Mutating a minibinder against a Phaeovulum glutaredoxin domain

The target is a glutaredoxin domain-containing protein from Phaeovulum sp.

Target sequence: MATTKIDIYTRPGCGYCVAAKRLLVQHNLPFKEYDLSIPEHADALHQRAPQARTVPQIFVGALHIGGFDNLNQKLSGRQDKPQ

Starting binder: QFWLLRAFERILSLDRETQEREIQRLRRLFRRARERLSDPSLRRRLDQYIEVLRELREELRQGRGASSALRILMSLVSEDFSPEELREIEAAVQ

The two are predicted to dock like this:
Amino acid sequence: MATTKIDIYTRPGCGYCVAAKRLLVQHNLPFKEYDLSIPEHADALHQRAPQARTVPQIFVGALHIGGFDNLNQKLSGRQDKPQ
Amino acid sequence: QFWLLRAFERILSLDRETQEREIQRLRRLFRRARERLSDPSLRRRLDQYIEVLRELREELRQGRGASSALRILMSLVSEDFSPEELREIEAAVQ
């Protein structure tokens, strides 16, 4: 069955990574987790987001959402972008 | 002000079957803009949304909800395209 492709790149022991996965589950958004301790996954993240320096990093298809704060903002109903 | 952003908001309020059809229409509008605009950076970004909208349409056809994914997409569109770029996209689909 086809699903919306959400990818999350994580590290072991990352609290924000746990929080991001919980948020995705709460919103019924299936995802694939890519553990960055695996070199192929780290290479893949670098190709997709060469400037990313933190975990988690989340994608919807080819579109880079960002980290936990970005995901939380987009899902919490705070959709305006105040400066 | 941008009808493109309002289209996402309108789709959020619709039932799943209607959402699927409206997402397909939105995808076609993105393809029309992509074909009419020459800026390679703009075309590449449009291609990404065209593909994600295809995936979302397939999720809706499988009976899954789309509200959270649509909110994410609307927010990304407002961030990825400048106001000038949004005007160019909207003009291209006229």

All structures and outcomes here are computed predictions rather than measurements, and only experiments could confirm them.

The first step is R71F, in binder helix 4, where the arginine only grazes the target's K74. The mutant is inferior to the starting design by the score, and the model cannot place it on the target with confidence. A rigid aromatic ring may be a poor substitute for a flexible, charged chain at the interface edge. The starting sequence remains the working design.

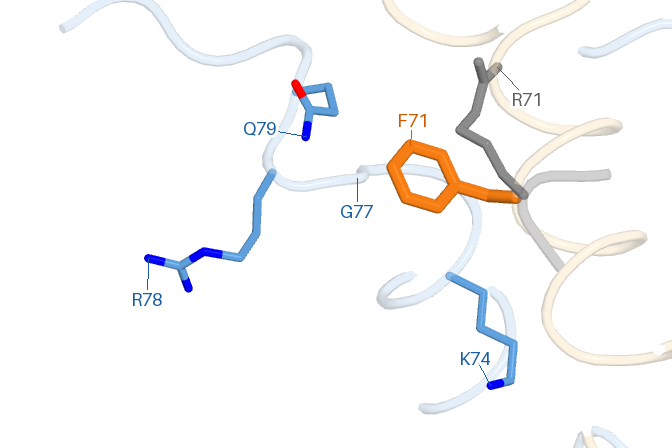
R71F near target K74, G77, R78 and Q79, with the old side chain in gray, the new one in orange and target residues in blue. Throughout, dashed lines are the polar contacts of just the one model drawn; a bond that most other predictions lack is treated as absent in the text.

Next is P83N, in helix 5, where the proline has no consistent contact with the target. This version is a poorer predicted binder, with an uncertain pose. The contacts offer no explanation, though an effect on the binder's own fold is possible. Proline stays.

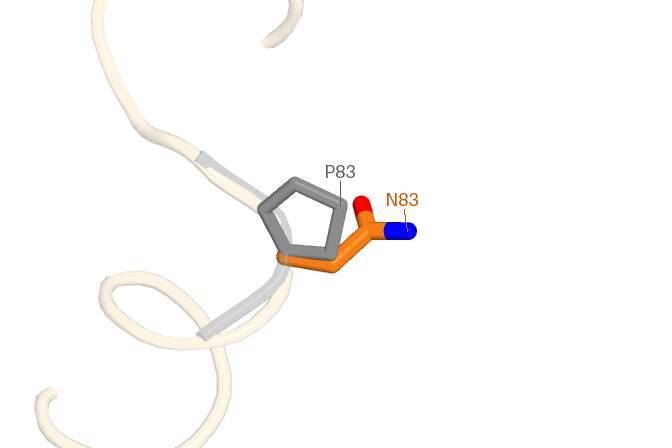
P83N overlaid on the earlier design's pose, with no target residue near enough to draw.

Y49V changes a helix 3 tyrosine that rests against L63, on a target strand. Valine comes out behind in the prediction and gives no dependable pose. It is shorter and less comfortable in a helix, so it may cover the leucine less well. The mutation is dropped.

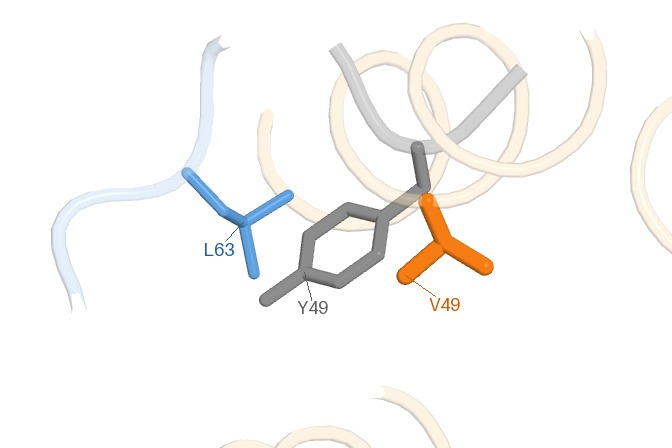
Y49V beside target L63.

Y49D swaps the same tyrosine, with its contact to target L63, for aspartate. By the score this mutant is inferior, and its placement is unreliable. A small charged group is probably an unsuitable partner for a hydrophobic side chain, and the binder keeps Y49.

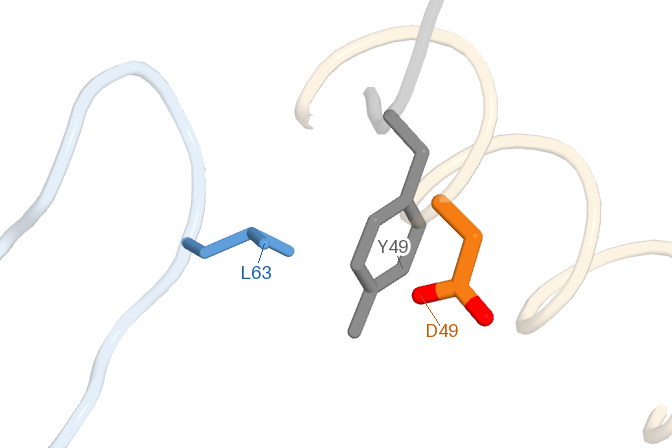
Y49D beside target L63.

In helix 4, E79S replaces a glutamate that forms a salt bridge with the target's K74. The result is a poorer predicted binder that the model cannot dock convincingly. Serine has no charge to offer the lysine, which is the likely cost, so it is not adopted.

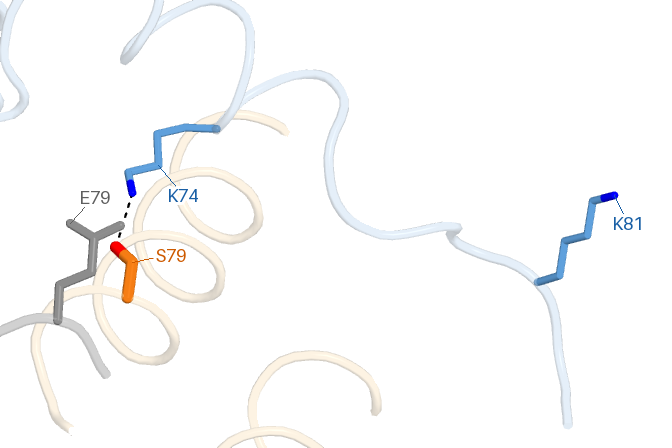
E79S with target K74 and K81.

E79D shortens that same salt-bridging glutamate by one methylene. The mutant comes out ahead in the prediction. D79 still pairs with target K74, and binder R71 now lies against target L75. The shorter side chain may hold the charge pair with less freedom of movement and let helix 4 settle more closely. E79D enters the working design.

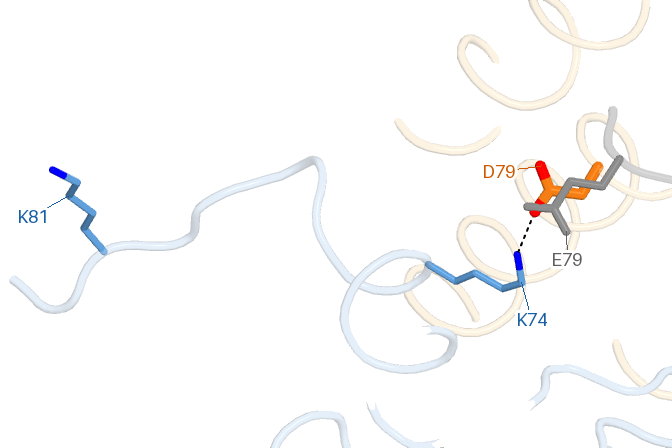
E79D with target K74 and K81.

The next step, I72L, alters a helix 4 isoleucine nestled against the target's I65, K74 and L75. Leucine is inferior by the score. It reaches the same residues, but its binder neighbors suffer: S68 stops packing against H27, R71 leaves L75, and S75 loses a hydrogen bond to K74. Moving the side chain's branch point seems to change how the helix sits, so I72 is retained.

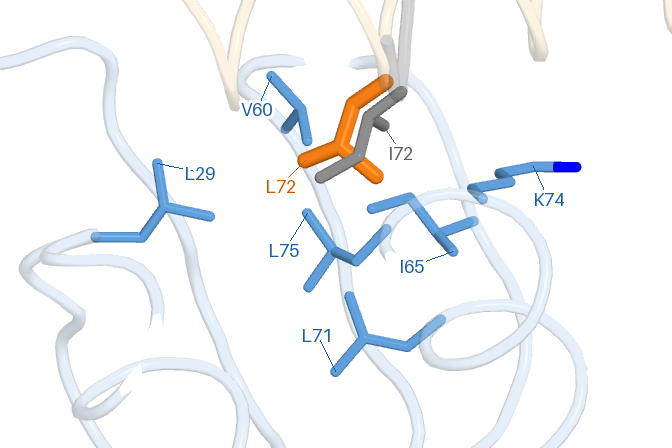
I72L among target L29, V60, I65, L71, K74 and L75.

I72V trims a carbon from the isoleucine that meets target I65, K74 and L75. This is a much poorer predicted binder, with no trustworthy pose. Valine keeps the branching but lacks the reach, while leucine keeps the volume but changes the shape. The site appears to need both, and isoleucine stays.

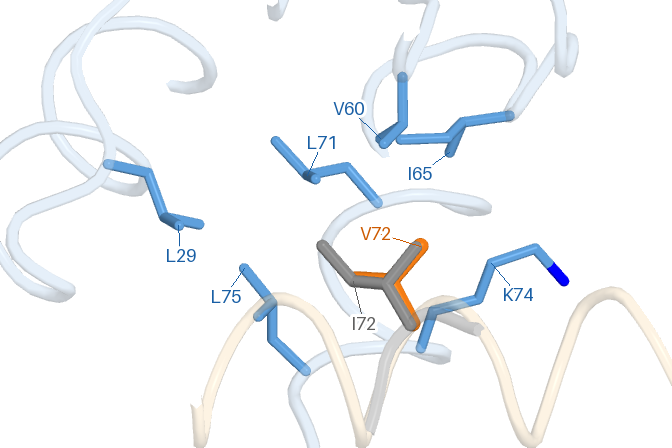
I72V overlaid on the earlier design's pose, among target L29, V60, I65, L71, K74 and L75.

With D79W, the binder's aspartate partner for target K74 becomes tryptophan. The mutant falls far behind in the prediction, and its position on the target is unresolved. Like serine, tryptophan cannot make the salt bridge, and its bulk may add to the problem. The working design keeps D79.

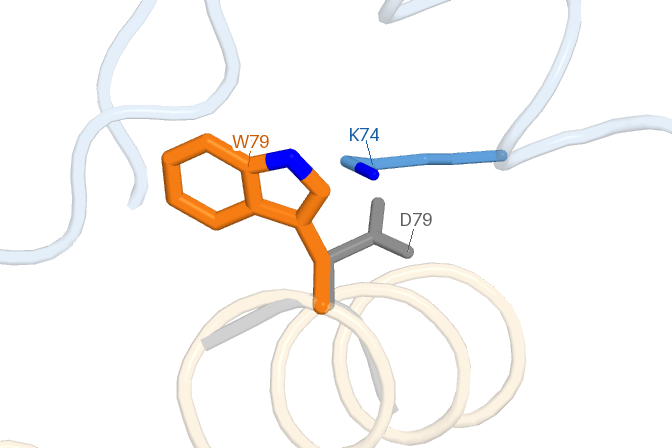
D79W overlaid on the earlier design's pose, next to target K74.

L56F is in helix 3, where the leucine takes part in a backbone hydrogen bond with the target's T4. Phenylalanine is inferior by the score and leaves the pose in doubt. A backbone bond does not call for any particular side chain, so the larger ring may act indirectly, by disturbing nearby packing. It is set aside.

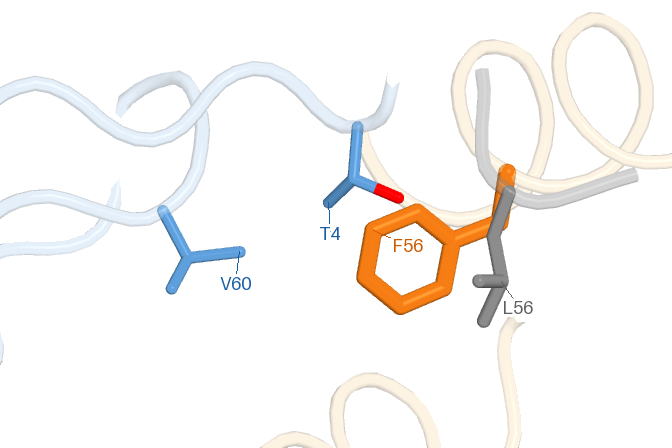
L56F near target T4 and V60.

R71Q changes the helix 4 arginine, which in the working design leans on target L75. The glutamine version is a far poorer predicted binder and has no reliable placement. Glutamine and phenylalanine both lack arginine's length and charge, either of which could matter, but so modest a contact hardly explains the size of the loss. R71 remains.

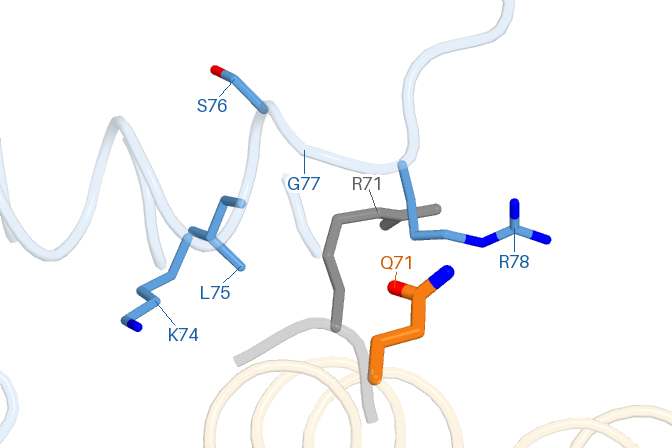
R71Q beside target K74, L75, S76, G77 and R78.

E55D shortens a helix 3 glutamate lying against T3 and T4, in the target's N-terminal loop. By the score, the mutant is far superior. D55 touches only T3, so added contact does not account for the gain. One possibility is that a compact side chain leaves the loop more room to settle against the helix. The working design now carries E55D+E79D.

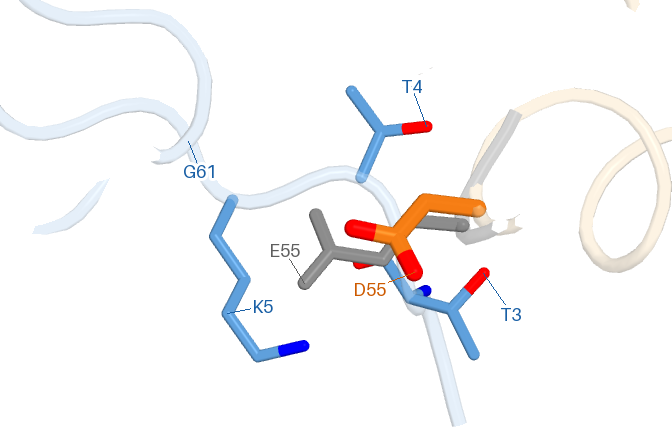
E55D near target T3, T4, K5 and G61.

S68A removes the hydroxyl from a helix 4 serine that hydrogen bonds to target H27 and sits against both H27 and L29. The mutant comes out about level in the prediction. Alanine keeps the packing without the hydrogen bond, and binder Q62 picks up a contact with target M1. Either that bond contributes little, or the new contact and alanine's liking for helices offset its loss. The working design keeps serine.

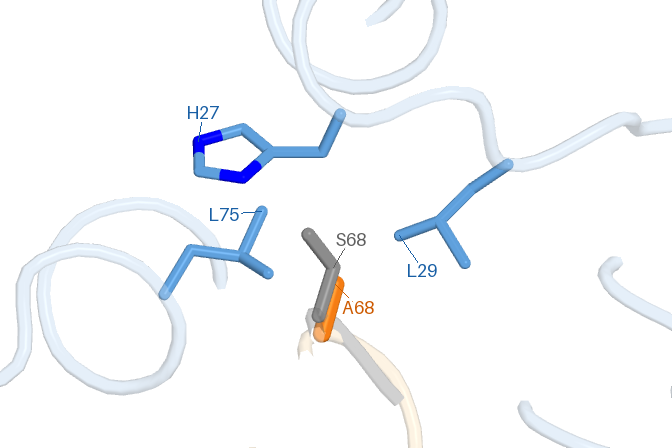
S68A with target H27, L29 and L75.

One residue along, A69M replaces an alanine that just brushes the target's L29. This makes a better predicted binder. M69 extends to target T4, I6 and V60, and binder D55 gains contact with T4. The flexible, nonpolar chain probably fills space that alanine leaves empty over the target's strands. A69M is carried forward with E55D+E79D.

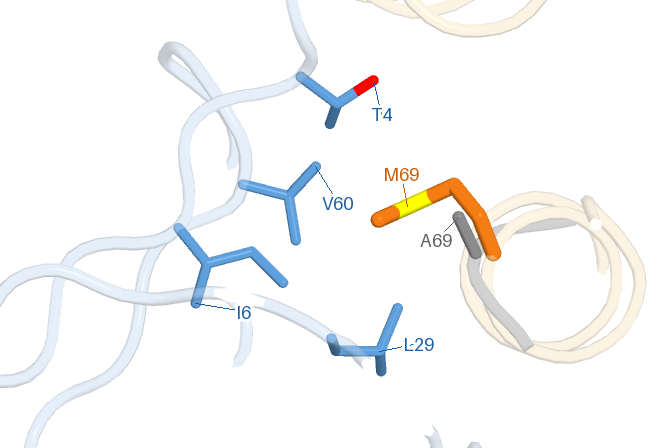
A69M with target T4, I6, L29 and V60.

R71G removes the side chain of the helix 4 arginine, which now makes only glancing contact with target K74, L75 and G77. Glycine comes out behind in the prediction. It is left skimming target K74 and R78, and it may also loosen the helix. Phenylalanine and glutamine fare badly here too, so arginine seems to supply something its light contacts do not reveal, and it stays.

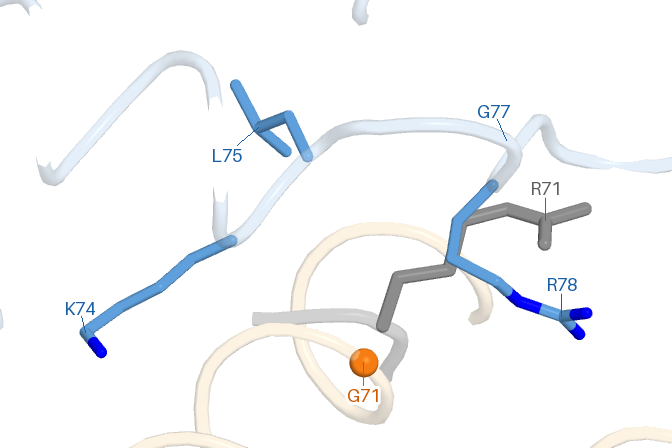
R71G near target K74, L75, G77 and R78.

L76W enlarges a helix 4 leucine that fits against the target's L63, I65 and K74. The mutant is far inferior by the score, and the model finds no pose it can trust. The likely reason is crowding, since a wide, rigid indole would struggle to enter a space suited to leucine. L76 is kept.

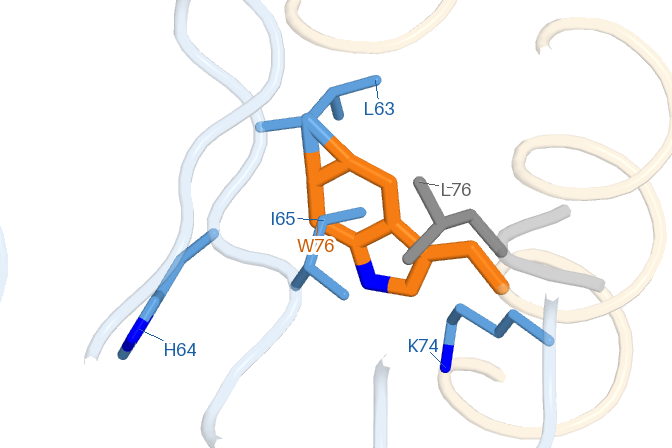
L76W with target L63, H64, I65 and K74.

Y49M puts methionine in place of the helix 3 tyrosine that covers target L63. It yields a much poorer predicted binder. M49 still touches L63, so simply reaching the leucine is not enough. Valine, aspartate and methionine all lack the aromatic ring, which may provide a broad, firm surface or support the binder's own packing. Tyrosine stays in the working design.

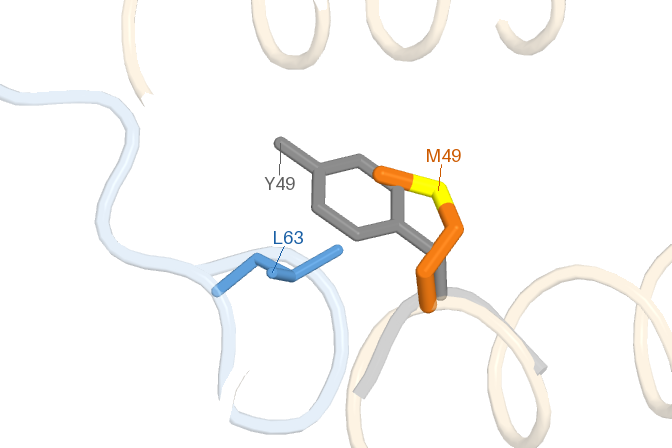
Y49M beside target L63.

E59D shortens a helix 3 glutamate that lies against target T3 and T4 and hydrogen bonds to both the backbone and side chain of T4. Aspartate comes out ahead in the prediction. D59 rests against A2 and T3 and hydrogen bonds to the backbones and side chains of both T3 and T4. Binder L56 regains its backbone bond with T4, and binder R64 packs against A2. The shorter side chain apparently puts its carboxylate where both threonines can reach it, and the mutation is kept.

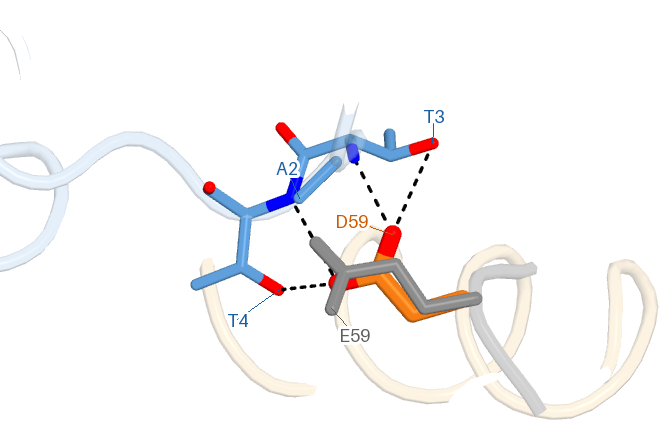
E59D with target A2, T3 and T4.

The best design overall is E55D+E59D+A69M+E79D. It is a far better predicted binder than the starting sequence, and its interface is modelled with confidence.

Final sequence: QFWLLRAFERILSLDRETQEREIQRLRRLFRRARERLSDPSLRRRLDQYIEVLRDLREDLRQGRGASSMLRILMSLVSDDFSPEELREIEAAVQ

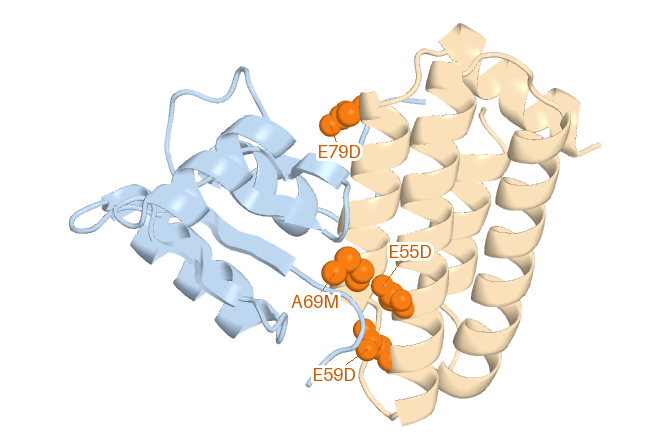
The final complex, with the target in pale blue, the binder in pale orange and the side chains that differ from the start as orange spheres.

The predictions favor a closely fitted hydrophobic center over the target's I6, V60, L63, I65 and L75. On the binder, that means isoleucine at 72, leucine at 76, methionine reaching in from 69 and tyrosine at 49, with Q48 and V52 adding untested contacts around target L63. Shape appears to matter as much as hydrophobicity, since even leucine or valine at 72 and methionine at 49 lose ground.

Around that center, the predictions favor short acidic side chains. Binder D79 pairs with target K74, which also hydrogen bonds to binder S75. At the target's N-terminal loop, binder D55 lies against T3 and T4 while D59 hydrogen bonds to them, supported by L56, E58 and R64. Aspartate is preferred to glutamate at 55, 59 and 79. Position 68, facing target H27 and L29, takes serine or alanine about equally well.

The changes to avoid, by these predictions, are removing the negative charge at 79, putting bulky aromatics at 56 or 76, and giving up the ring at 49. R71 and P83 are also best left in place, since the substitutions tried there do worse even though those residues have little or no contact with the target.